# Fitting a minibinder to a DUF4440 domain-containing protein

A protein surface that mixes hydrophobic side chains, charges and exposed backbone poses a problem of balance. Covering nonpolar groups is favorable, but a polar group that loses its surrounding water needs a new partner. The target here, a DUF4440 domain-containing protein from Pseudomonadota, presents such a surface to a helical minibinder of 90 residues. All the structures and mutation effects below are computed predictions, not measurements.

Target sequence: MTIQATATVDTQDHALVRDWFKELSDHVQAVDFAAARHLFAEDFIAFGTFSNFVYGRDNAEANQWRKVWPTIDGFLWRLDDVQALVSPDRLFAVGLAVWDSTGYLPDGKPFDRKGRATVSFARKAIGEPWVATHTHMSLFRGTPDVSHGNKPSKS

Starting binder sequence: MRRRLRRFLDDILDEFGGEPNEEFEEYVDALYEAAQEGDRRAAYRVLPAYFRYLAAEAGISDEEYWNNEFVNEVYAEASDELERLLFRRQ

Modelled complex:
């Protein structure tokens, strides 16, 4: 018997994946690093949009979240587009999502900074919230090399 | 408050081996203005911009910036200190 894990089925497991993305959007918009920590495993591994392996939640907060979240505006996951691929035992999942945001060139000119993410999740029991174990954030080809940042003053 | 924010930015500048100049003072003014307004997002925007300016002055390319161990270490400490300095959580 093959048990199909599919992104097209809207279940409690899928809803919890969408909840994870929704909550992360809120924390990114609020620039609330502390509130976001519980969404990620302590030994979580990230690929950032411009960074190689980032080992650990503390490192990701210090060197990814704190460098990126303050420099972008309007960060939102497209929640209706979230896909979830759930393992047969329902203790591991992959979430696939697209985000929108605004970035800034070095001179302060805005640009569309949208992208896609693949997020792996784990949990100890069915019905519990998902906790991220790996994220991979990818900007679209042609997005300016400068990912974000705004000059503090203008003449 | 401006004196404390200036010292904070000056300590970072010292890590990069620089001296205060007109552009440095513009970063101080920007941070002070954001802090006066209680604008958390605006205050946090100053720090990445300041670090990219300092890294560029030190000859660190944009591509290297994100993976440079020195920059990452100083940024993590500075970001944590900024949180404590401006927006202490209870």
């Amino acid at each position: 018997m093959t048990i199909q894990a599919t992104a097209t089925v809207d279940t409690q497991d899928h809803a919890l994946v969408r909840d994870w993305f929704k909550e992360l959007s809120d924390h990114v918009q609020a620039v609330d690093f502390a509130a976001a920590r519980h969404l990620f495993a302590e030994d979580f591994i990230a690929f950032g949009t411009f960074s190689n392996f980032v080992y650990g939640r503390d490192n990701a907060e210090a060197n990814q979240w704190r460098k990126v979240w303050p420099t972008i505006d309007g960060f939102l996951w497209r929640l209706d587009d979230v896909q979830a691929l759930v393992s047969p035992d329902r203790l591991f999942a992959v979430g696939l999502a697209v985000w929108d945001s605004t970035g800034y060139l070095p001179d302060g000119k805005p640009f569309d900074r949208k992208g896609r993410a693949t997020v792996s999740f784990a949990r100890k029991a069915i019905g519990e919230p998902w906790v991220a174990t790996h994220t991979h954030m990818s900007l679209f080809r042609g997005t300016p090399d400068v990912s974000h940042g705004n000059k503090p003053s203008k003449s | 408050m401006r004196r404390r924010l200036r010292r904070f930015l000056d300590d970072i500048l010292d890590e990069f081996g620089g001296e205060p100049n007109e552009e440095f003072e513009e970063y101080v003014d920007a941070l002070y203005e954001a802090a006066q307004e209680g604008d958390r997002r605006a205050a946090y925007r100053v720090l990445p911009a300041y670090f990219r300016y300092l890294a560029a002055e030190a000859g660190i390319s944009d591509e290297e910036y994100w993976n440079n161990e020195f920059v990452n270490e100083v940024y993590a400490e500075a970001s944590d200190e900024l949180e404590r300095l401006l927006f202490r959580r209870q």

The binder approaches mainly through helices 3, 4 and 5. Each variant is made from, and compared with, the working design, which is the best so far. Mutations always refer to the binder.

## R45Y

With R45Y in helix 3, the variant scores below the starting design. Binder Arg45 packs against target Pro70, hydrogen-bonds to its backbone and forms a salt bridge with target Asp73. Tyrosine has no positive charge to offer that carboxylate, which may explain the decline, although the variant's position on the target is too uncertain to assign new contacts.

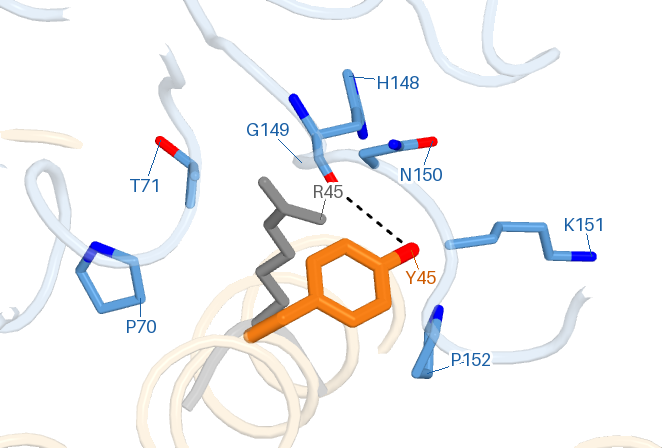
R45Y near target Pro70, Thr71 and His148 to Pro152, with the old side chain gray, the new one orange and target residues blue. Each close-up shows one of several predicted models, with close polar atoms joined by dashes; only those that persist from model to model count as bonds in the text.

## P48V

Computed binding goes up sharply with P48V, also in helix 3. Binder Pro48 touches target Thr71, whereas valine reaches both Thr71 and Lys67. Valine also restores the backbone NH that proline lacks, so it may let the helix sit better. Elsewhere, binder Glu26 and Tyr27 engage target Lys151, and binder Arg41 gains a hydrogen bond to the backbone of target Pro70. This variant becomes the working design.

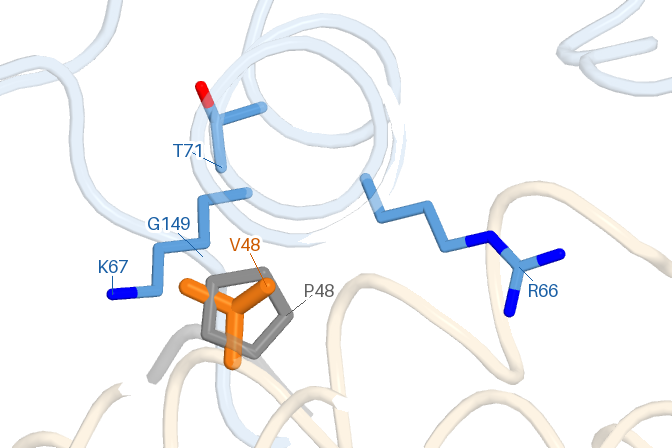
P48V beside target Arg66, Lys67, Thr71 and Gly149.

## Y27R, R45M and A49M

Together, Y27R, R45M and A49M are predicted to be very harmful, and the variant is discarded. No reliable bound arrangement emerges, so only the original contacts offer clues. Arginine at 27 would bring a positive charge toward target Lys151, methionine at 45 cannot form the salt bridge to target Asp73, and methionine at 49 adds bulk where alanine meets target Gly149. Any of these could contribute.

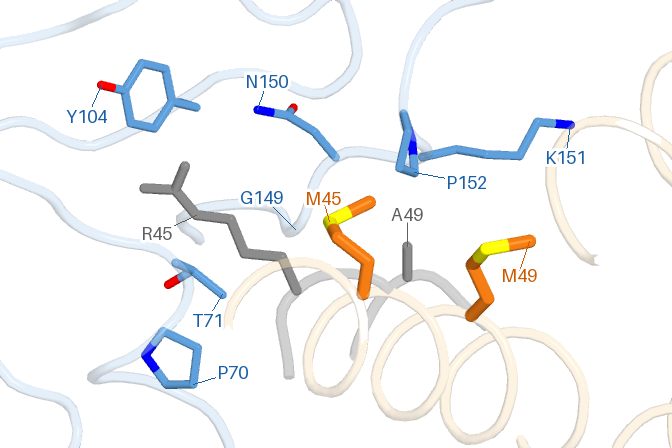
R45M and A49M near target Pro70, Tyr104 and Gly149, with the variant superimposed on the earlier design's pose.

## S79N

The S79N variant, altered in helix 5, scores far below the working design and is not kept. Asparagine retains serine's hydrogen bond to target Arg66 and adds packing against it. Farther away, however, binder Glu23, Glu26 and Tyr27 all lose hold of target Lys151. The larger side chain may shift the whole binder, but the local contacts do not explain the drop.

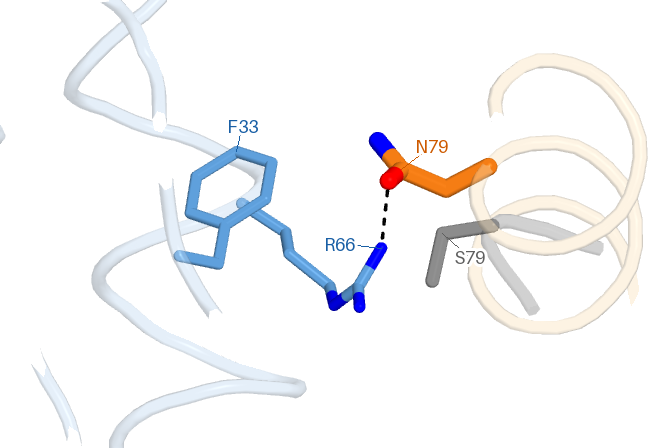
S79N with target Phe33 and Arg66.

## D62M and A76R

Combining D62M in helix 4 with A76R in helix 5 is expected to give a much weaker binder. Both positions gain contacts: Met62 packs against target Val146, and Arg76 against target Ala62, which the original alanine only grazes. Meanwhile, binder Arg41 loses its contacts with target Pro70, and binder Arg52 its hydrogen bond to target His148. The added bulk may disturb existing interactions, and neither mutation is retained.

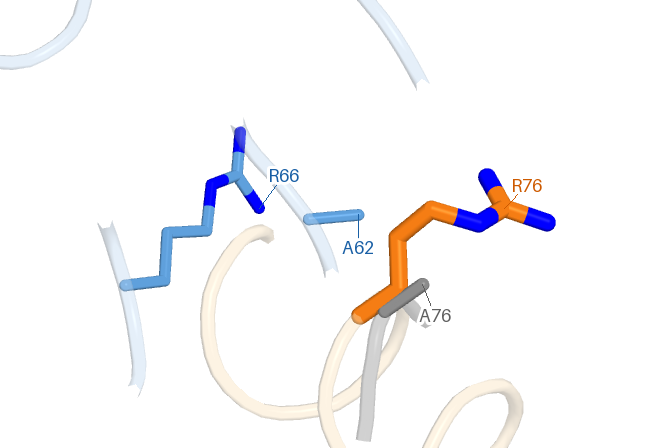
A76R beside target Ala62 and Arg66.

## Y27F and R45Y

Computed binding goes down steeply when Y27F accompanies R45Y. Binder Tyr45 lies along target Gly149 to Pro152, giving up arginine's links to Pro70 and Asp73. Binder Phe27 makes no lasting contact, and the salt bridges to target Lys151 disappear. The pair is dropped. Its effects cannot be separated, but the earlier result for R45Y alone suggests that ring packing is a poor substitute for this arginine.

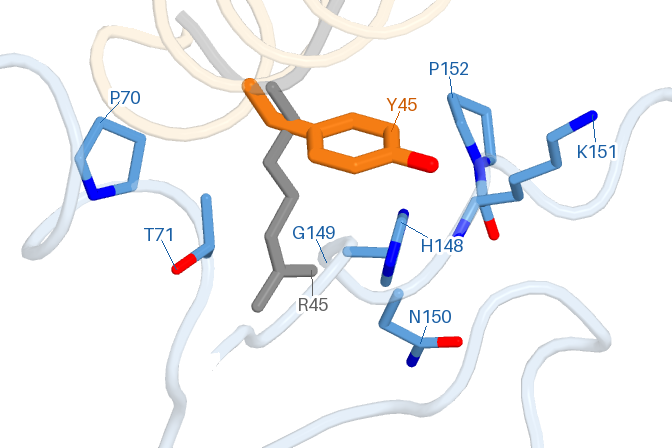
R45Y with target Pro70, Thr71 and the loop from His148 to Pro152.

## Y44F and W66Y

A variant carrying Y44F and W66Y scores below the working design, which stays in place. Binder Phe44, in helix 3, still packs against target Phe33 and Pro70 but no longer reaches Arg66. Binder Tyr66, in helix 4, keeps tryptophan's contacts with target Phe50, Lys67 and Val68 and adds Val146. Placing a hydroxyl among these largely nonpolar groups could be costly, though the contacts give no clear cause.

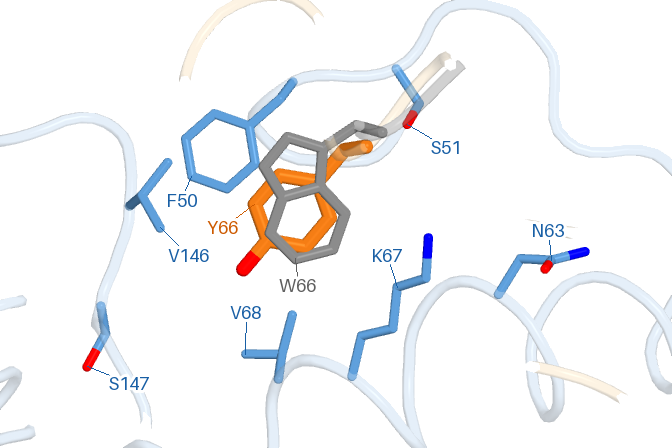
W66Y among target Phe50, Lys67, Val68 and Val146.

## E23W and Y75F

The pair E23W and Y75F is predicted to be helpful, and both enter the working design. In helix 2, binder Trp23 gives up glutamate's salt bridge to target Lys151 without finding a steady partner, and the bridge from binder Glu26 also goes. In helix 5, Phe75 loses tyrosine's hydrogen bond to the backbone of target Arg66 but still packs against Arg66 and Lys67. Binder Asn67 gains a hydrogen bond to the backbone of target Asn52. The source of the improvement is unclear, but the Lys151 bridges and the hydroxyl appear dispensable.

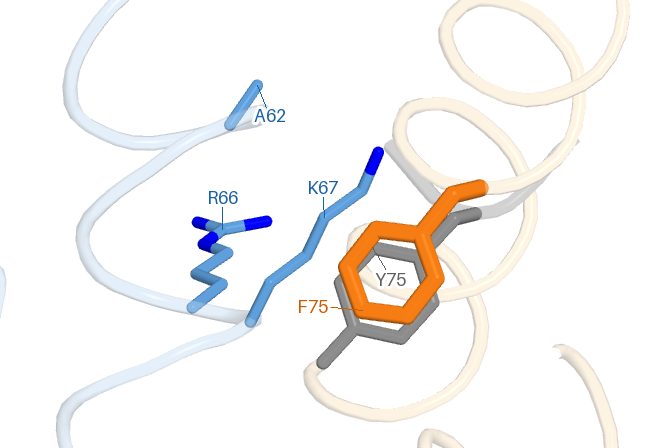
Y75F next to target Ala62, Arg66 and Lys67.

## W23Q, E26Y and W66Y

With W23Q, E26Y and W66Y, the variant is expected to be a far weaker binder and is set aside. Binder Gln23 has no steady partner, Tyr26 packs against target Lys154, and Tyr66 retains the contacts with target Phe50, Lys67 and Val68. These modest differences do not account for the loss. W66Y again appears in a declining variant, though never on its own.

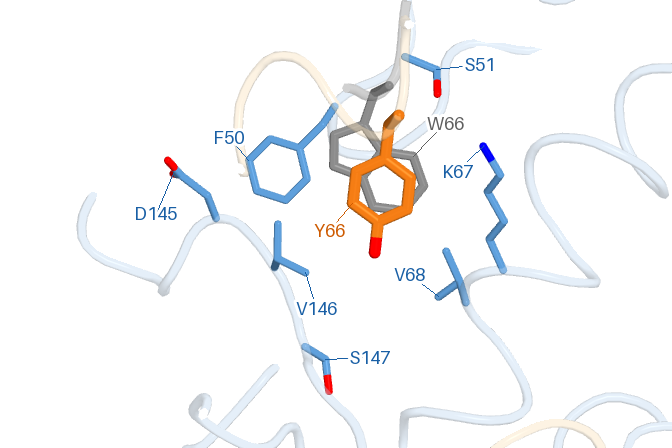
W66Y near target Phe50, Lys67, Val68 and Val146.

## E22H, R52L and R89Y

Computed binding goes down with E22H, R52L and R89Y, so none is carried forward. Of the two binder loop residues, His22 only brushes target Lys154 and Tyr89 has no stable contact. Leu52, in helix 3, keeps arginine's packing against target Val146 and adds His148. Leucine offers no side-chain hydrogen bonds to this loop, but neither does the arginine make any here, and the decline remains unexplained.

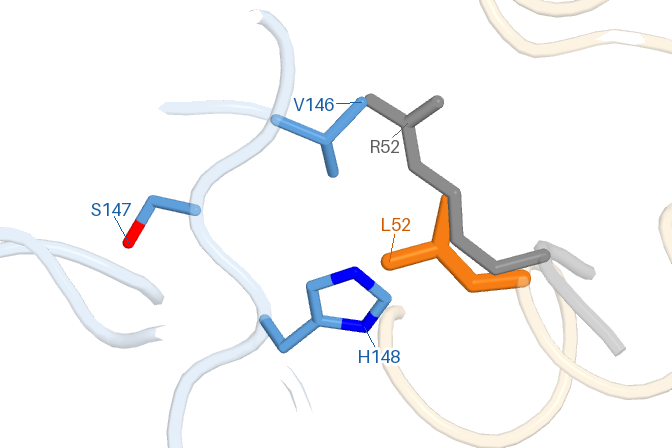
R52L beside target Val146, Ser147 and His148.

## D80Y

On its own, D80Y in helix 5 is predicted to be harmful. Binder Asp80 forms a salt bridge with target Arg66. Tyrosine instead packs against Arg66 and Glu61 and hydrogen-bonds to Glu61. The new contacts apparently fail to repay the lost charge pair and the accompanying shifts elsewhere, so aspartate stays.

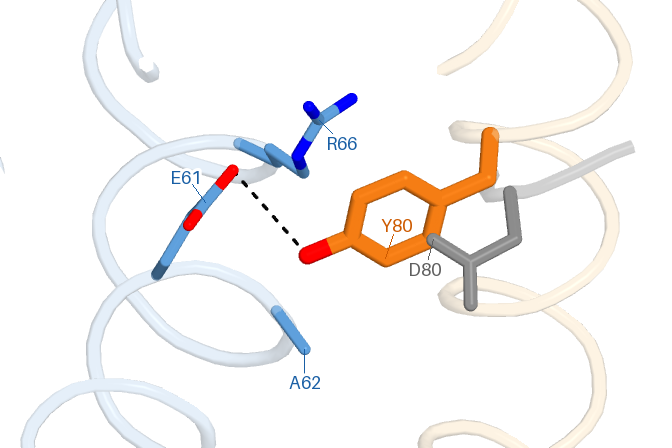
D80Y with target Glu61, Ala62 and Arg66.

## R41L

The R41L variant scores below the working design and is rejected. From helix 3, binder Arg41 hydrogen-bonds to the backbone of target Gln29, Trp69, Pro70 and Ile72 and forms a salt bridge with Asp73. Leucine keeps only the packing against target Val31. A guanidinium group can donate hydrogen bonds to several carbonyls at once, and leaving them without that partner probably causes the decline.

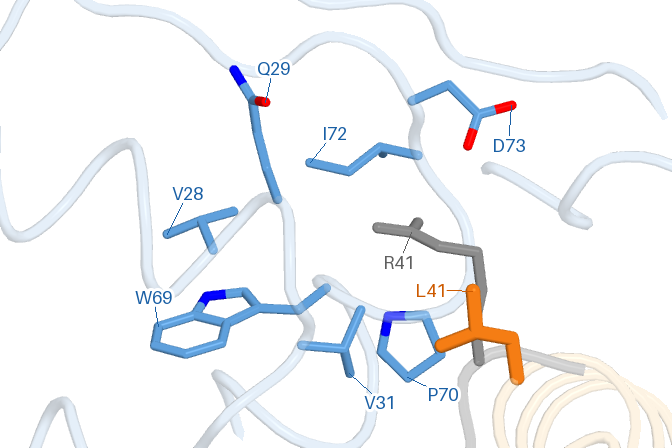
R41L among target Gln29, Val31, Trp69, Pro70, Ile72 and Asp73.

## R52G

R52G is predicted to be harmless, scoring about level with the working design, which is left unchanged. Glycine loses arginine's packing against target Val146 and scarcely reaches His148, while binder Asp62 and Trp66 gain contacts with target His148 and Ser147, respectively. Either the arginine contributes little or its neighbors compensate.

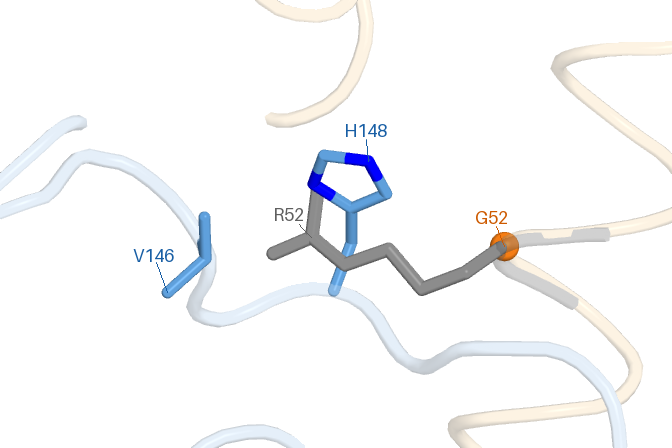
R52G near target Val146 and His148.

## Y44F, R52Q and W66F

Computed binding goes up with Y44F, R52Q and W66F, and this variant becomes the working design. Binder Phe44 packs against target Val31, Phe33 and Pro70. The amide of binder Gln52 suits an exposed loop, hydrogen-bonding to the backbone of target Ser147 and Gly149. Binder Phe66 keeps tryptophan's partners and adds target Thr49 and Val146, plausibly because a compact nonpolar ring fits well there. No single mutation can take the credit, and Y44F also appears in an earlier variant that scores lower.

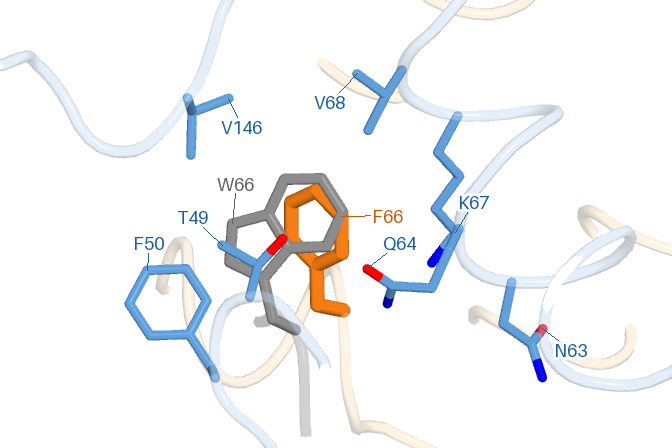
W66F among target Thr49, Phe50, Lys67, Val68 and Val146.

## R41Y, Q52S and F66Q

The combination of R41Y, Q52S and F66Q scores far below the working design and is not adopted. Its placement on the target is unreliable, so the new contacts are unknown. Tyrosine at 41 cannot reproduce arginine's backbone network and salt bridge, serine at 52 has less reach toward the target loop, and glutamine at 66 replaces an aromatic ring with a polar group. Several losses probably combine.

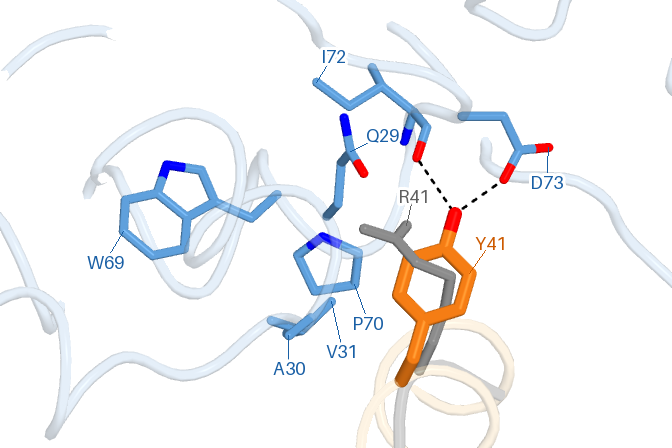
R41Y near target Gln29, Val31, Trp69, Pro70, Ile72 and Asp73.

## The resulting design

The best design carries E23W, Y44F, P48V, R52Q, W66F and Y75F. It scores far above the starting design, and its interface is predicted with confidence.

Final binder sequence: MRRRLRRFLDDILDEFGGEPNEWFEEYVDALYEAAQEGDRRAAFRVLVAYFQYLAAEAGISDEEYFNNEFVNEVFAEASDELERLLFRRQ

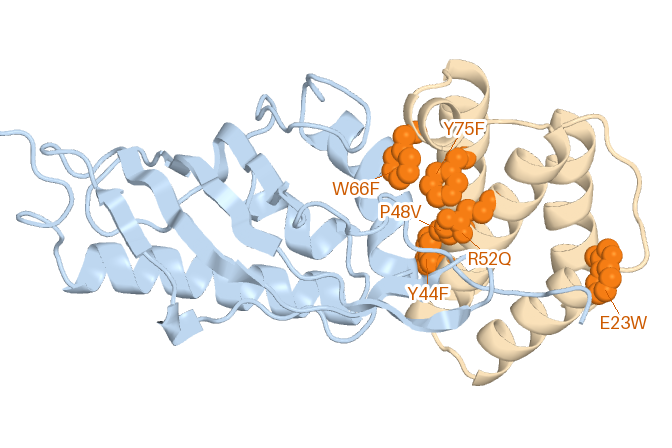
The final complex, with the target pale blue, the binder pale orange and the side chains that differ from the start as orange spheres.

## What the predictions favor at this site

The predictions favor a polar anchor surrounded by close nonpolar packing. Binder positions 41 and 45 call for arginine, both pairing with target Asp73, and Arg41 also bonding to nearby target backbone. At binder position 48, valine against target Lys67, Pro70 and Thr71 has the strongest support from a single mutation.

With less certainty, since they arrive in groups, phenylalanines suit binder position 44 against target Val31, Phe33 and Pro70, position 66 against target Phe50, Val68 and Val146, and position 75 along target Arg66 and Lys67. Binder position 52 tolerates even glycine, though glutamine can hydrogen-bond to the backbone of the target loop. Near target Arg66, the binder fares better with small Ser79 and acidic Asp80 than with the replacements tried.

The changes to avoid are those that trade the anchoring arginines or Asp80 for uncharged bulk. Tyrosine at binder position 66 and larger side chains at 49, 62 and 76 are suspect, though never tested alone. Added contacts do not by themselves improve predicted binding to this target.